# Shaping a minibinder for a bacterial phosphoribohydrolase

The target is a bacterial cytokinin riboside 5'-monophosphate phosphoribohydrolase. Its site consists mainly of loops and helices, met by a helical binder of 66 residues.

Target sequence: MNRTICVFASSSDHVAEIYYRKAEELGGLIAREGDSLIFGAGEIGLMGALGRAVRSGGGRVIGVIPEILNRKGIVFENSHELIVTPTMGERKQIMEERADAFIGLPGGFGTLEEIIEVITLKQLGYHHKAIVLLNTNGFYDSLHDLFDELFRERFIDDIFRDLYAIVDEPRAAMDYLNDYRQKDYASKV

Starting binder: SRFDAFQDEYREYGRIFARLYPDDDGERGELVRRFAEAAENGDPEAEDLFYELLLRFSPIRQFFFY

This is the structural model for those sequences.
Amino acid sequence: MNRTICVFASSSDHVAEIYYRKAEELGGLIAREGDSLIFGAGEIGLMGALGRAVRSGGGRVIGVIPEILNRKGIVFENSHELIVTPTMGERKQIMEERADAFIGLPGGFGTLEEIIEVITLKQLGYHHKAIVLLNTNGFYDSLHDLFDELFRERFIDDIFRDLYAIVDEPRAAMDYLNDYRQKDYASKV
Amino acid sequence: SRFDAFQDEYREYGRIFARLYPDDDGERGELVRRFAEAAENGDPEAEDLFYELLLRFSPIRQFFFY
């Protein structure tokens, strides 16, 4: 059975080659596992590289894009399904709702906002889906340290430490999704 | 038309981008100025200028694709 994996990825096209290579490797693995990609449907940058890698591997691609951004050269071409939404918020909601799991690539504030939102929704019990951050080039090492401090300083209960995982390689991200077992944190005590 | 449907958005984005990228920011600053003026004036050129900004300038594109 095919999973739908939501990947949060930057549209930056000025980042180091390693970020491109790992995004493309992830896209190939998604396709090889028989999974579908759902993403923000951008043609340019890491986001576009990811989408093209899934397609080249024979995988299914679902793009979600607000109408104002649905323009040739901007929108990712060759999605199997393109969902056009009225707003940016509806794009985010559909991506989250349709996904069976989430992978966050390195990126800027928008990528981080998406990752933190799905973590928060999971903490509140709105979903029980796997969340993994791909730590290409050690990009998320500092975020890991900050997150660890949130637990150490007791802003967040320790029972929530496994809401997400941070992994170093695309294969490890797919392995985490394959081994993931859903959890009900309200029943843990 | 697309332009008519998004006039409020173009005005809002024009104001935001003009604050972030002043006229003396080279080609980006000049294109932002043209976009913001077209949007405020209801000029349909605003649509084409918006998409040119997204195609050419990664920091602007990243507001919408993250």
């Amino acid at each position: 059975m095919n999973r739908t994996i939501c990947v949060f990825a930057s549209s930056s096209d000025h980042v180091a080659e390693i970020y491109y290579r790992k995004a493309e490797e992830l896209g190939g693995l998604i396709a090889r596992e028989g999974d579908s990609l759902i993403f923000g449907a951008g043609e340019i940058g890491l986001m576009g590289a990811l989408g093209r890698a899934v397609r080249s591997g024979g995988g299914r691609v679902i793009g979600v894009i607000p109408e104002i951004l649905n323009r040739k050269g901007i929108v990712f071409e060759n999605s199997h399904e393109l969902i056009v939404t009225p707003t940016m918020g509806e794009r985010k909601q559909i991506m989250e709702e349709r996904a069976d799991a989430f992978i966050g690539l390195p990126g800027g504030f928008g990528t981080l906002e998406e990752i933190i939102e799905v973590i928060t929704l999971k903490q509140l019990g709105y979903h029980h889906k796997a969340i993994v951050l791909l730590n290409t080039n050690g990009f998320y090492d500092s975020l890991h340290d900050l997150f660890d401090e949130l637990f150490r300083e007791r802003f967040i209960d320790d029972i929530f430490r496994d809401l997400y995982a941070i992994v170093d390689e695309p294969r490890a991200a797919m392995d985490y999704l394959n081994d993931y077992r859903q959890k009900d944190y309200a029943s843990k005590v | 038309s697309r332009f008519d449907a998004f006039q409020d958005e173009y005005r809002e984005y024009g104001r935001i981008f003009a604050r972030l990228y002043p006229d003396d920011d080279g080609e980006r600053g000049e294109l932002v100025r043209r976009f913001a003026e077209a949007a405020e004036n209801g000029d349909p050129e605003a649509e084409d200028l918006f998409y040119e900004l997204l195609l050419r300038f990664s920091p602007i594109r990243q507001f919408f694709f993250y």

All structures and binding effects here are computed estimates, which only experiments could confirm. Each variant is built on and compared with the working design, the best so far. Mutations are always in the binder.

## Glu47 to Tyr, Tyr51 to Pro, Ser58 to Glu, Phe65 to His

What do these mutations do to the starting design?

Predicted binding is weaker, and the binder shifts position. Phe65 lies among target residues including Met47, Ile65, Leu69 and Ile74, whereas histidine meets only Gly110. Tyr47 cannot keep the salt bridge to target Arg71, Pro51 loses target Ile68, and Glu58 sits near the like-charged target Asp13. Any of these could contribute.

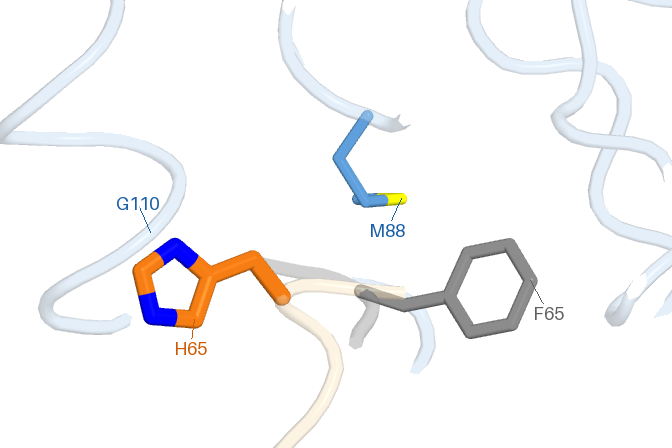
Phe65 to His near target Met88 and Gly110, with the old binder laid onto the new pose, the old side chain gray, the new orange and target residues blue. Here and below, any dashes link polar atoms that lie close in one sampled model; the text counts only contacts that most of the models share.

## Phe6 to Asn

How does a small polar residue fare here in helix 1?

Computed binding goes down. Phe6 rests against target Glu67 and Ile68, but asparagine reaches only Ile68, and binder Arg2 loses its hydrogen bonds to their backbones. The ring probably covers this patch better.

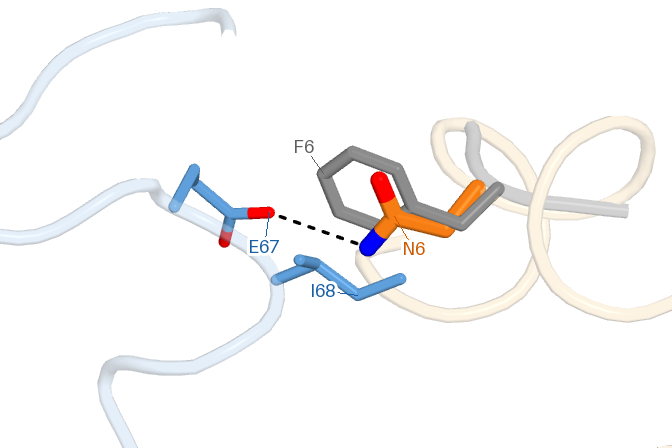
Phe6 to Asn beside target Glu67 and Ile68.

## Ala5 to Lys, Ala18 to Gly, Pro22 to Ala, Tyr66 to Asn

What follows from changing these scattered positions?

Predicted affinity is higher, and this becomes the working design. Lys5 forms a salt bridge with target Glu67, where alanine had no steady contact. Asn66 gives up tyrosine's contact with target Met88 but hydrogen-bonds to Ser10 and Glu114. Positions 18 and 22 stay off the interface. The new polar pairings are plausible causes, though neither is tested alone.

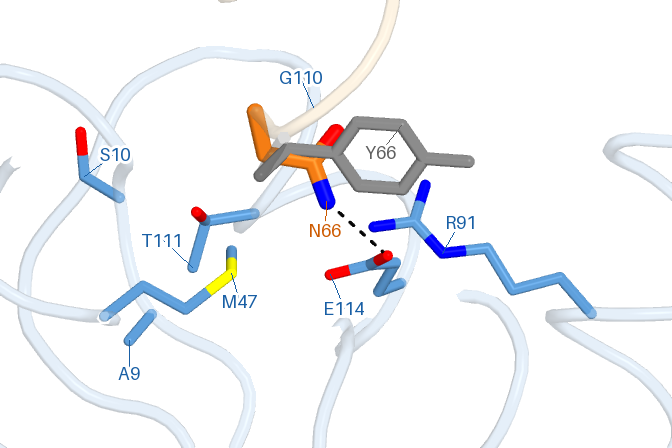
Tyr66 to Asn among target residues including Ser10, Gly110, Thr111 and Glu114.

## Phe6 to Met, Tyr51 to Asp, Phe64 to Leu, Phe65 to His

What happens when these aromatic residues are exchanged together?

The modelled interaction gets much weaker. Asp51 gains a salt bridge to target Arg71 but loses Ile68, while Met6 loses target Glu67 and Leu64 loses Met88. His65 hydrogen-bonds to target Gly40 and Arg91 but no longer touches Ile74. The polar gains apparently cannot repay the lost nonpolar contact.

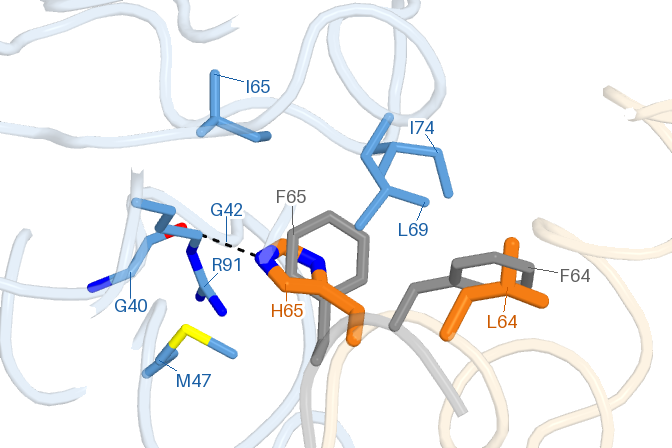
Phe65 to His and Phe64 to Leu near target Gly40, Met47, Leu69 and Arg91.

## Phe6 to Tyr

Does adding a hydroxyl matter?

It is expected to hurt. Tyrosine keeps the ring's contacts and adds a hydrogen bond to target Glu67, but binder Lys5 stops resting against that glutamate, and Phe65 loses contact with target Arg91. These contacts do not clearly explain the decline.

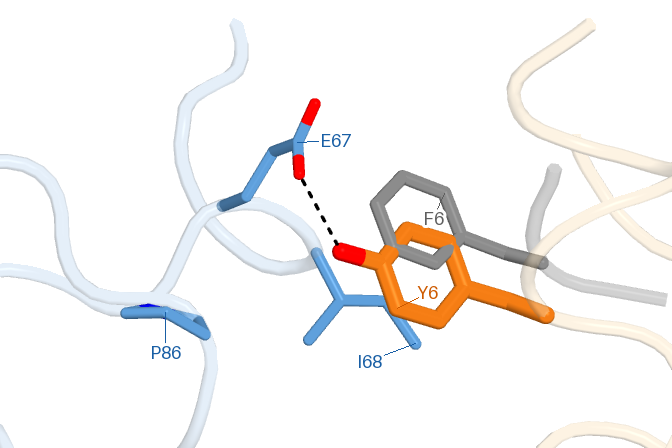
Phe6 to Tyr near target Glu67, Ile68 and Pro86.

## Arg2 to Ile, Phe6 to Val, Phe65 to Leu

How do aliphatic side chains perform at these positions?

Predicted affinity is far lower, and the binder cannot be placed reliably. New contacts are therefore unknown. Isoleucine lacks the group with which Arg2 bonds to the target backbone, and valine and leucine may underfill the spaces the rings occupied.

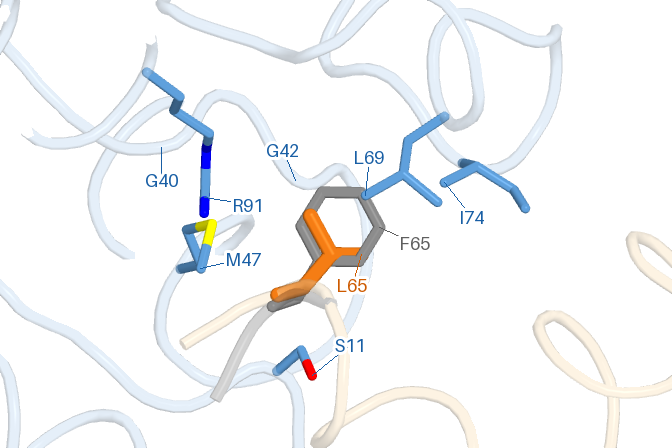
Phe65 to Leu near target Met47, Leu69 and Ile74.

## Glu9 to Lys, Tyr10 to Glu, Leu55 to Ile

What comes of new charges in helix 1 and a leucine isomer in helix 3?

Computed binding goes down sharply. Glu9 and Tyr10 both lean on target Ile68, and neither replacement holds any steady contact. Binder Arg2 also loses hydrogen bonds. Ile55 retains target Gly73 and Ile74, so helix 1 is the likelier source of the loss.

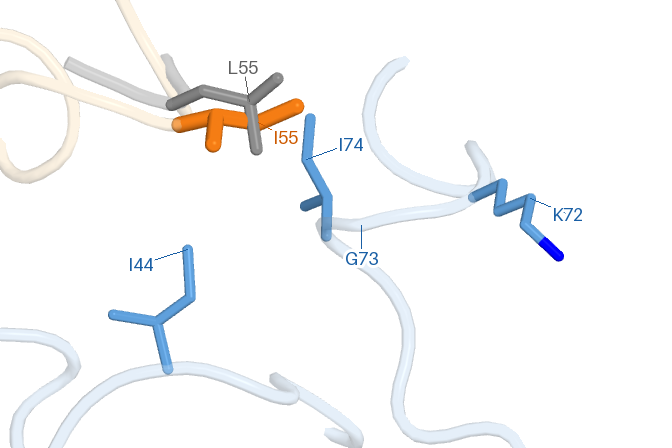
Leu55 to Ile beside target Gly73 and Ile74.

## Gln7 to Arg, Tyr51 to His, Phe64 to Met

How does the design respond to this trio?

Predicted binding is stronger, so these mutations join the working design. His51 trades tyrosine's hold on target Ile68 for hydrogen bonds to Arg71 and the Lys72 backbone. Met64 keeps target Leu69 while losing Met88 and Arg91, and Arg7 makes no steady contact. A compact polar ring may suit this loop, but its share cannot be separated.

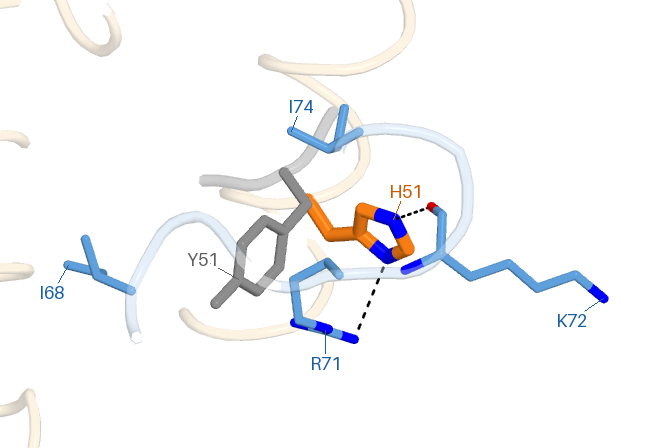
Tyr51 to His near target Ile68, Arg71 and Lys72.

## Glu47 to Asp

What does shortening this acidic side chain do?

The modelled interaction gets stronger, and Asp47 is carried forward. The salt bridge to target Arg71 persists, binder Asp48 loses its own, and His51 now rests against target Lys72. The shorter acid may let helix 3 settle better along the loop.

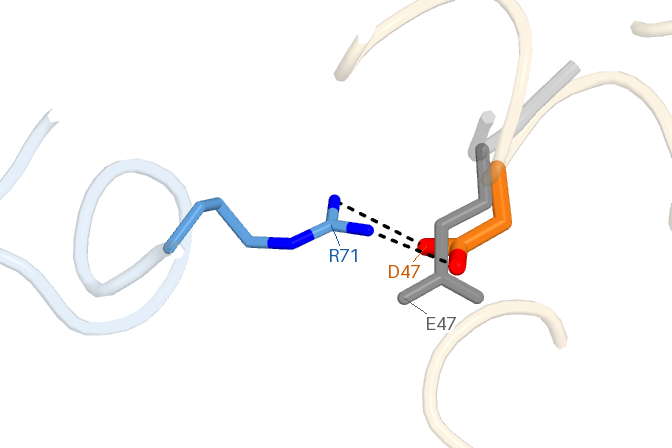
Glu47 to Asp beside target Arg71.

## Phe6 to Lys, His51 to Thr, Leu55 to Arg, Met64 to Ala

What is the effect of altering these interface residues together?

Predicted binding is much weaker. Lys6 leaves target Ile68, and Thr51 loses Lys72. Arg55 only grazes the target where leucine covered Gly73 and Ile74, and Ala64 scarcely reaches Leu69. Losing cover over several hydrophobic residues probably adds up.

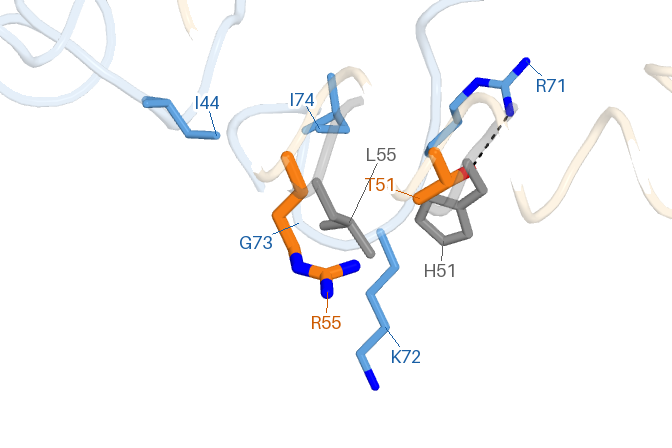
His51 to Thr and Leu55 to Arg near target Arg71, Lys72, Gly73 and Ile74.

## Arg2 to Met, Lys5 to Glu, Phe50 to Tyr, Met64 to Tyr

How do altered charges combine with added tyrosines?

They are expected to hurt considerably. Met2 cannot supply arginine's hydrogen bonds to the backbone of target Glu67 and Ile68, and Glu5 replaces the salt bridge to Glu67 with a like-charge pairing. Both tyrosines keep the earlier contacts, which points to helix 1 without proving it.

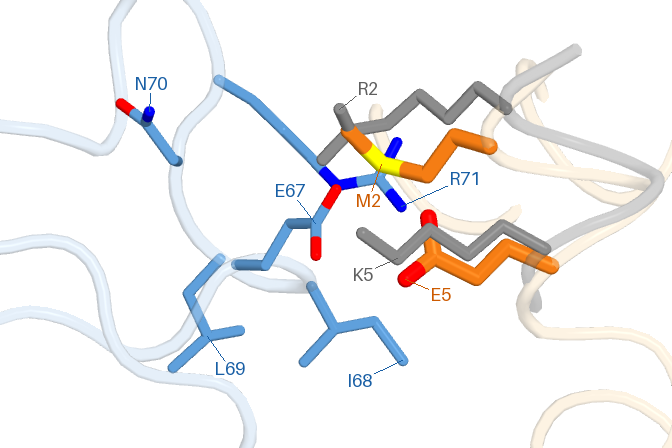
Arg2 to Met and Lys5 to Glu near target Glu67, Ile68 and Arg71.

## Arg2 to Pro, Asp47 to Gly, Phe65 to Ile

Where do these substitutions leave the design?

Computed binding goes down steeply. Pro2 has no lasting target contact, and Gly47 loses the salt bridge to target Arg71, although binder Asp48 regains one. Ile65 still touches target Met47 and Leu69 but loses Gly42, Ile65 and Ile74, suggesting that it fills the pocket poorly.

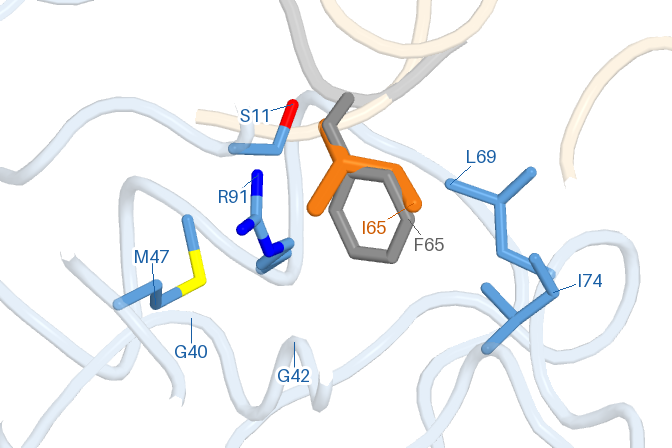
Phe65 to Ile near target Gly42, Met47, Leu69 and Ile74.

## Phe6 to Ala, His51 to Ser, Leu55 to Val, Asn66 to Ser

What happens with smaller side chains at each position?

Predicted affinity is much lower. Ala6 loses target Glu67, Ser51 loses Lys72, and Val55 loses Gly73. Position 66 by now only brushes the target with either residue, so reduced reach at the other positions is the likelier cause.

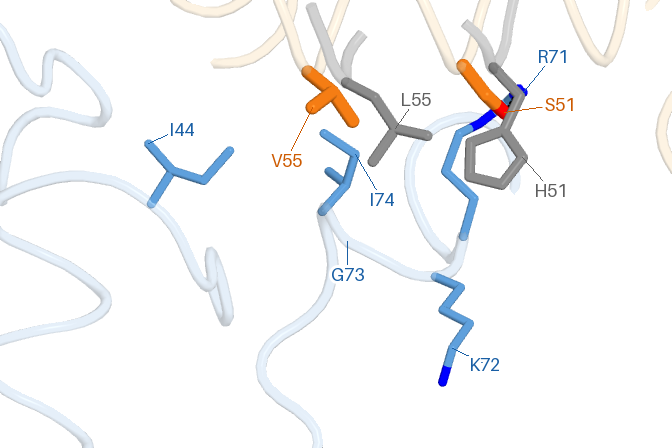
Leu55 to Val and His51 to Ser near target Arg71, Lys72, Gly73 and Ile74.

## Phe50 to Trp

How is a larger ring received in helix 3?

The modelled interaction gets weaker. Tryptophan stays against target Ile68 and hydrogen-bonds to its backbone, while binder Arg2 loses its bond there. The indole may simply displace an existing partner.

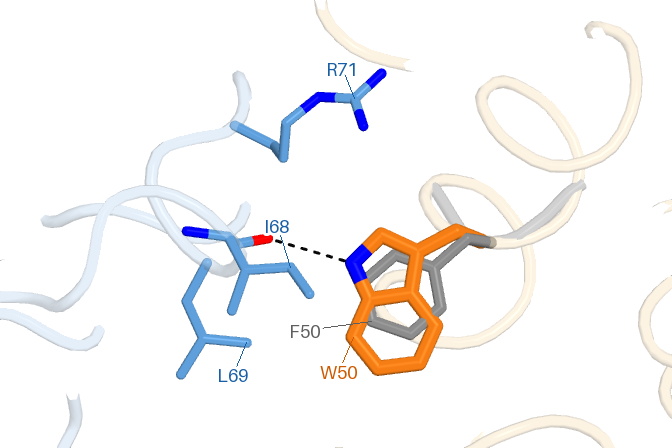
Phe50 to Trp near target Ile68, Leu69 and Arg71.

## Phe50 to Arg, Leu55 to Phe, Phe65 to Trp, Asn66 to Ser

What results from this mostly bulkier set?

Predicted binding is far weaker, with no dependable placement of the binder. Arg50 puts a charge where a ring met target Ile68, and Phe55 and Trp65 may crowd the area around target Ile74, but no contacts are available to check this.

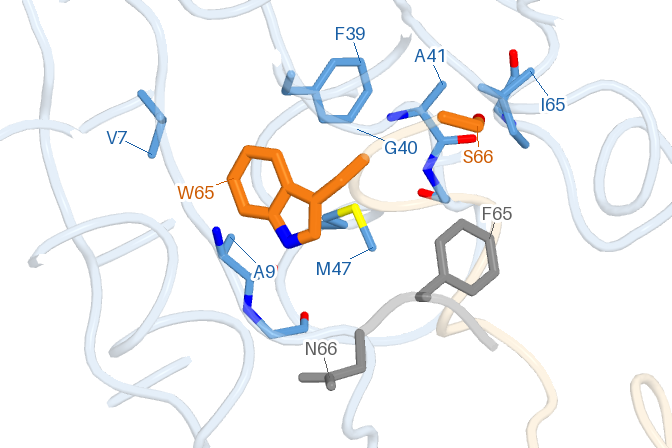
Phe65 to Trp and Asn66 to Ser near target Ser10, Gly42 and Met47, with the variant laid onto the earlier design's pose.

## What this target wants

The best design is the variant that introduced Asp47. It carries Lys5, Arg7, Gly18, Ala22, Asp47, His51, Met64 and Asn66, with a confidently modelled interface and much stronger predicted binding than the start.

Final binder: SRFDKFRDEYREYGRIFGRLYADDDGERGELVRRFAEAAENGDPEADDLFHELLLRFSPIRQFMFN

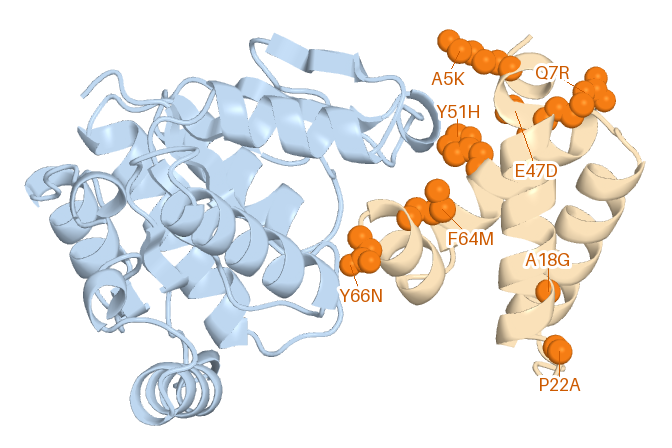
The final complex, with the target pale blue, the binder pale orange and side chains that differ from the start as orange spheres.

The predictions favor a hydrophobic center. Binder Phe65 fills the pocket lined by target Met47, Ile65, Leu69 and Ile74, with Leu54, Leu55 and Met64 alongside. Binder Phe6, Glu9, Tyr10, Tyr13 and Phe50 surround target Ile68.

At the rim, they favor well-placed polar groups: binder Arg2 for the backbone of target Glu67 and Ile68, Lys5 for Glu67, Asp47 for Arg71, His51 for Lys72, and Ser58 and Arg61 for Asp13.

Single mutations support phenylalanine at positions 6 and 50 and aspartate over glutamate at 47. Combined mutations argue, less directly, against replacing Arg2 or Phe65, placing an acid at 5, or shrinking 51 and 55. An added hydrogen bond is no guarantee of stronger predicted binding, especially when it disturbs an existing contact.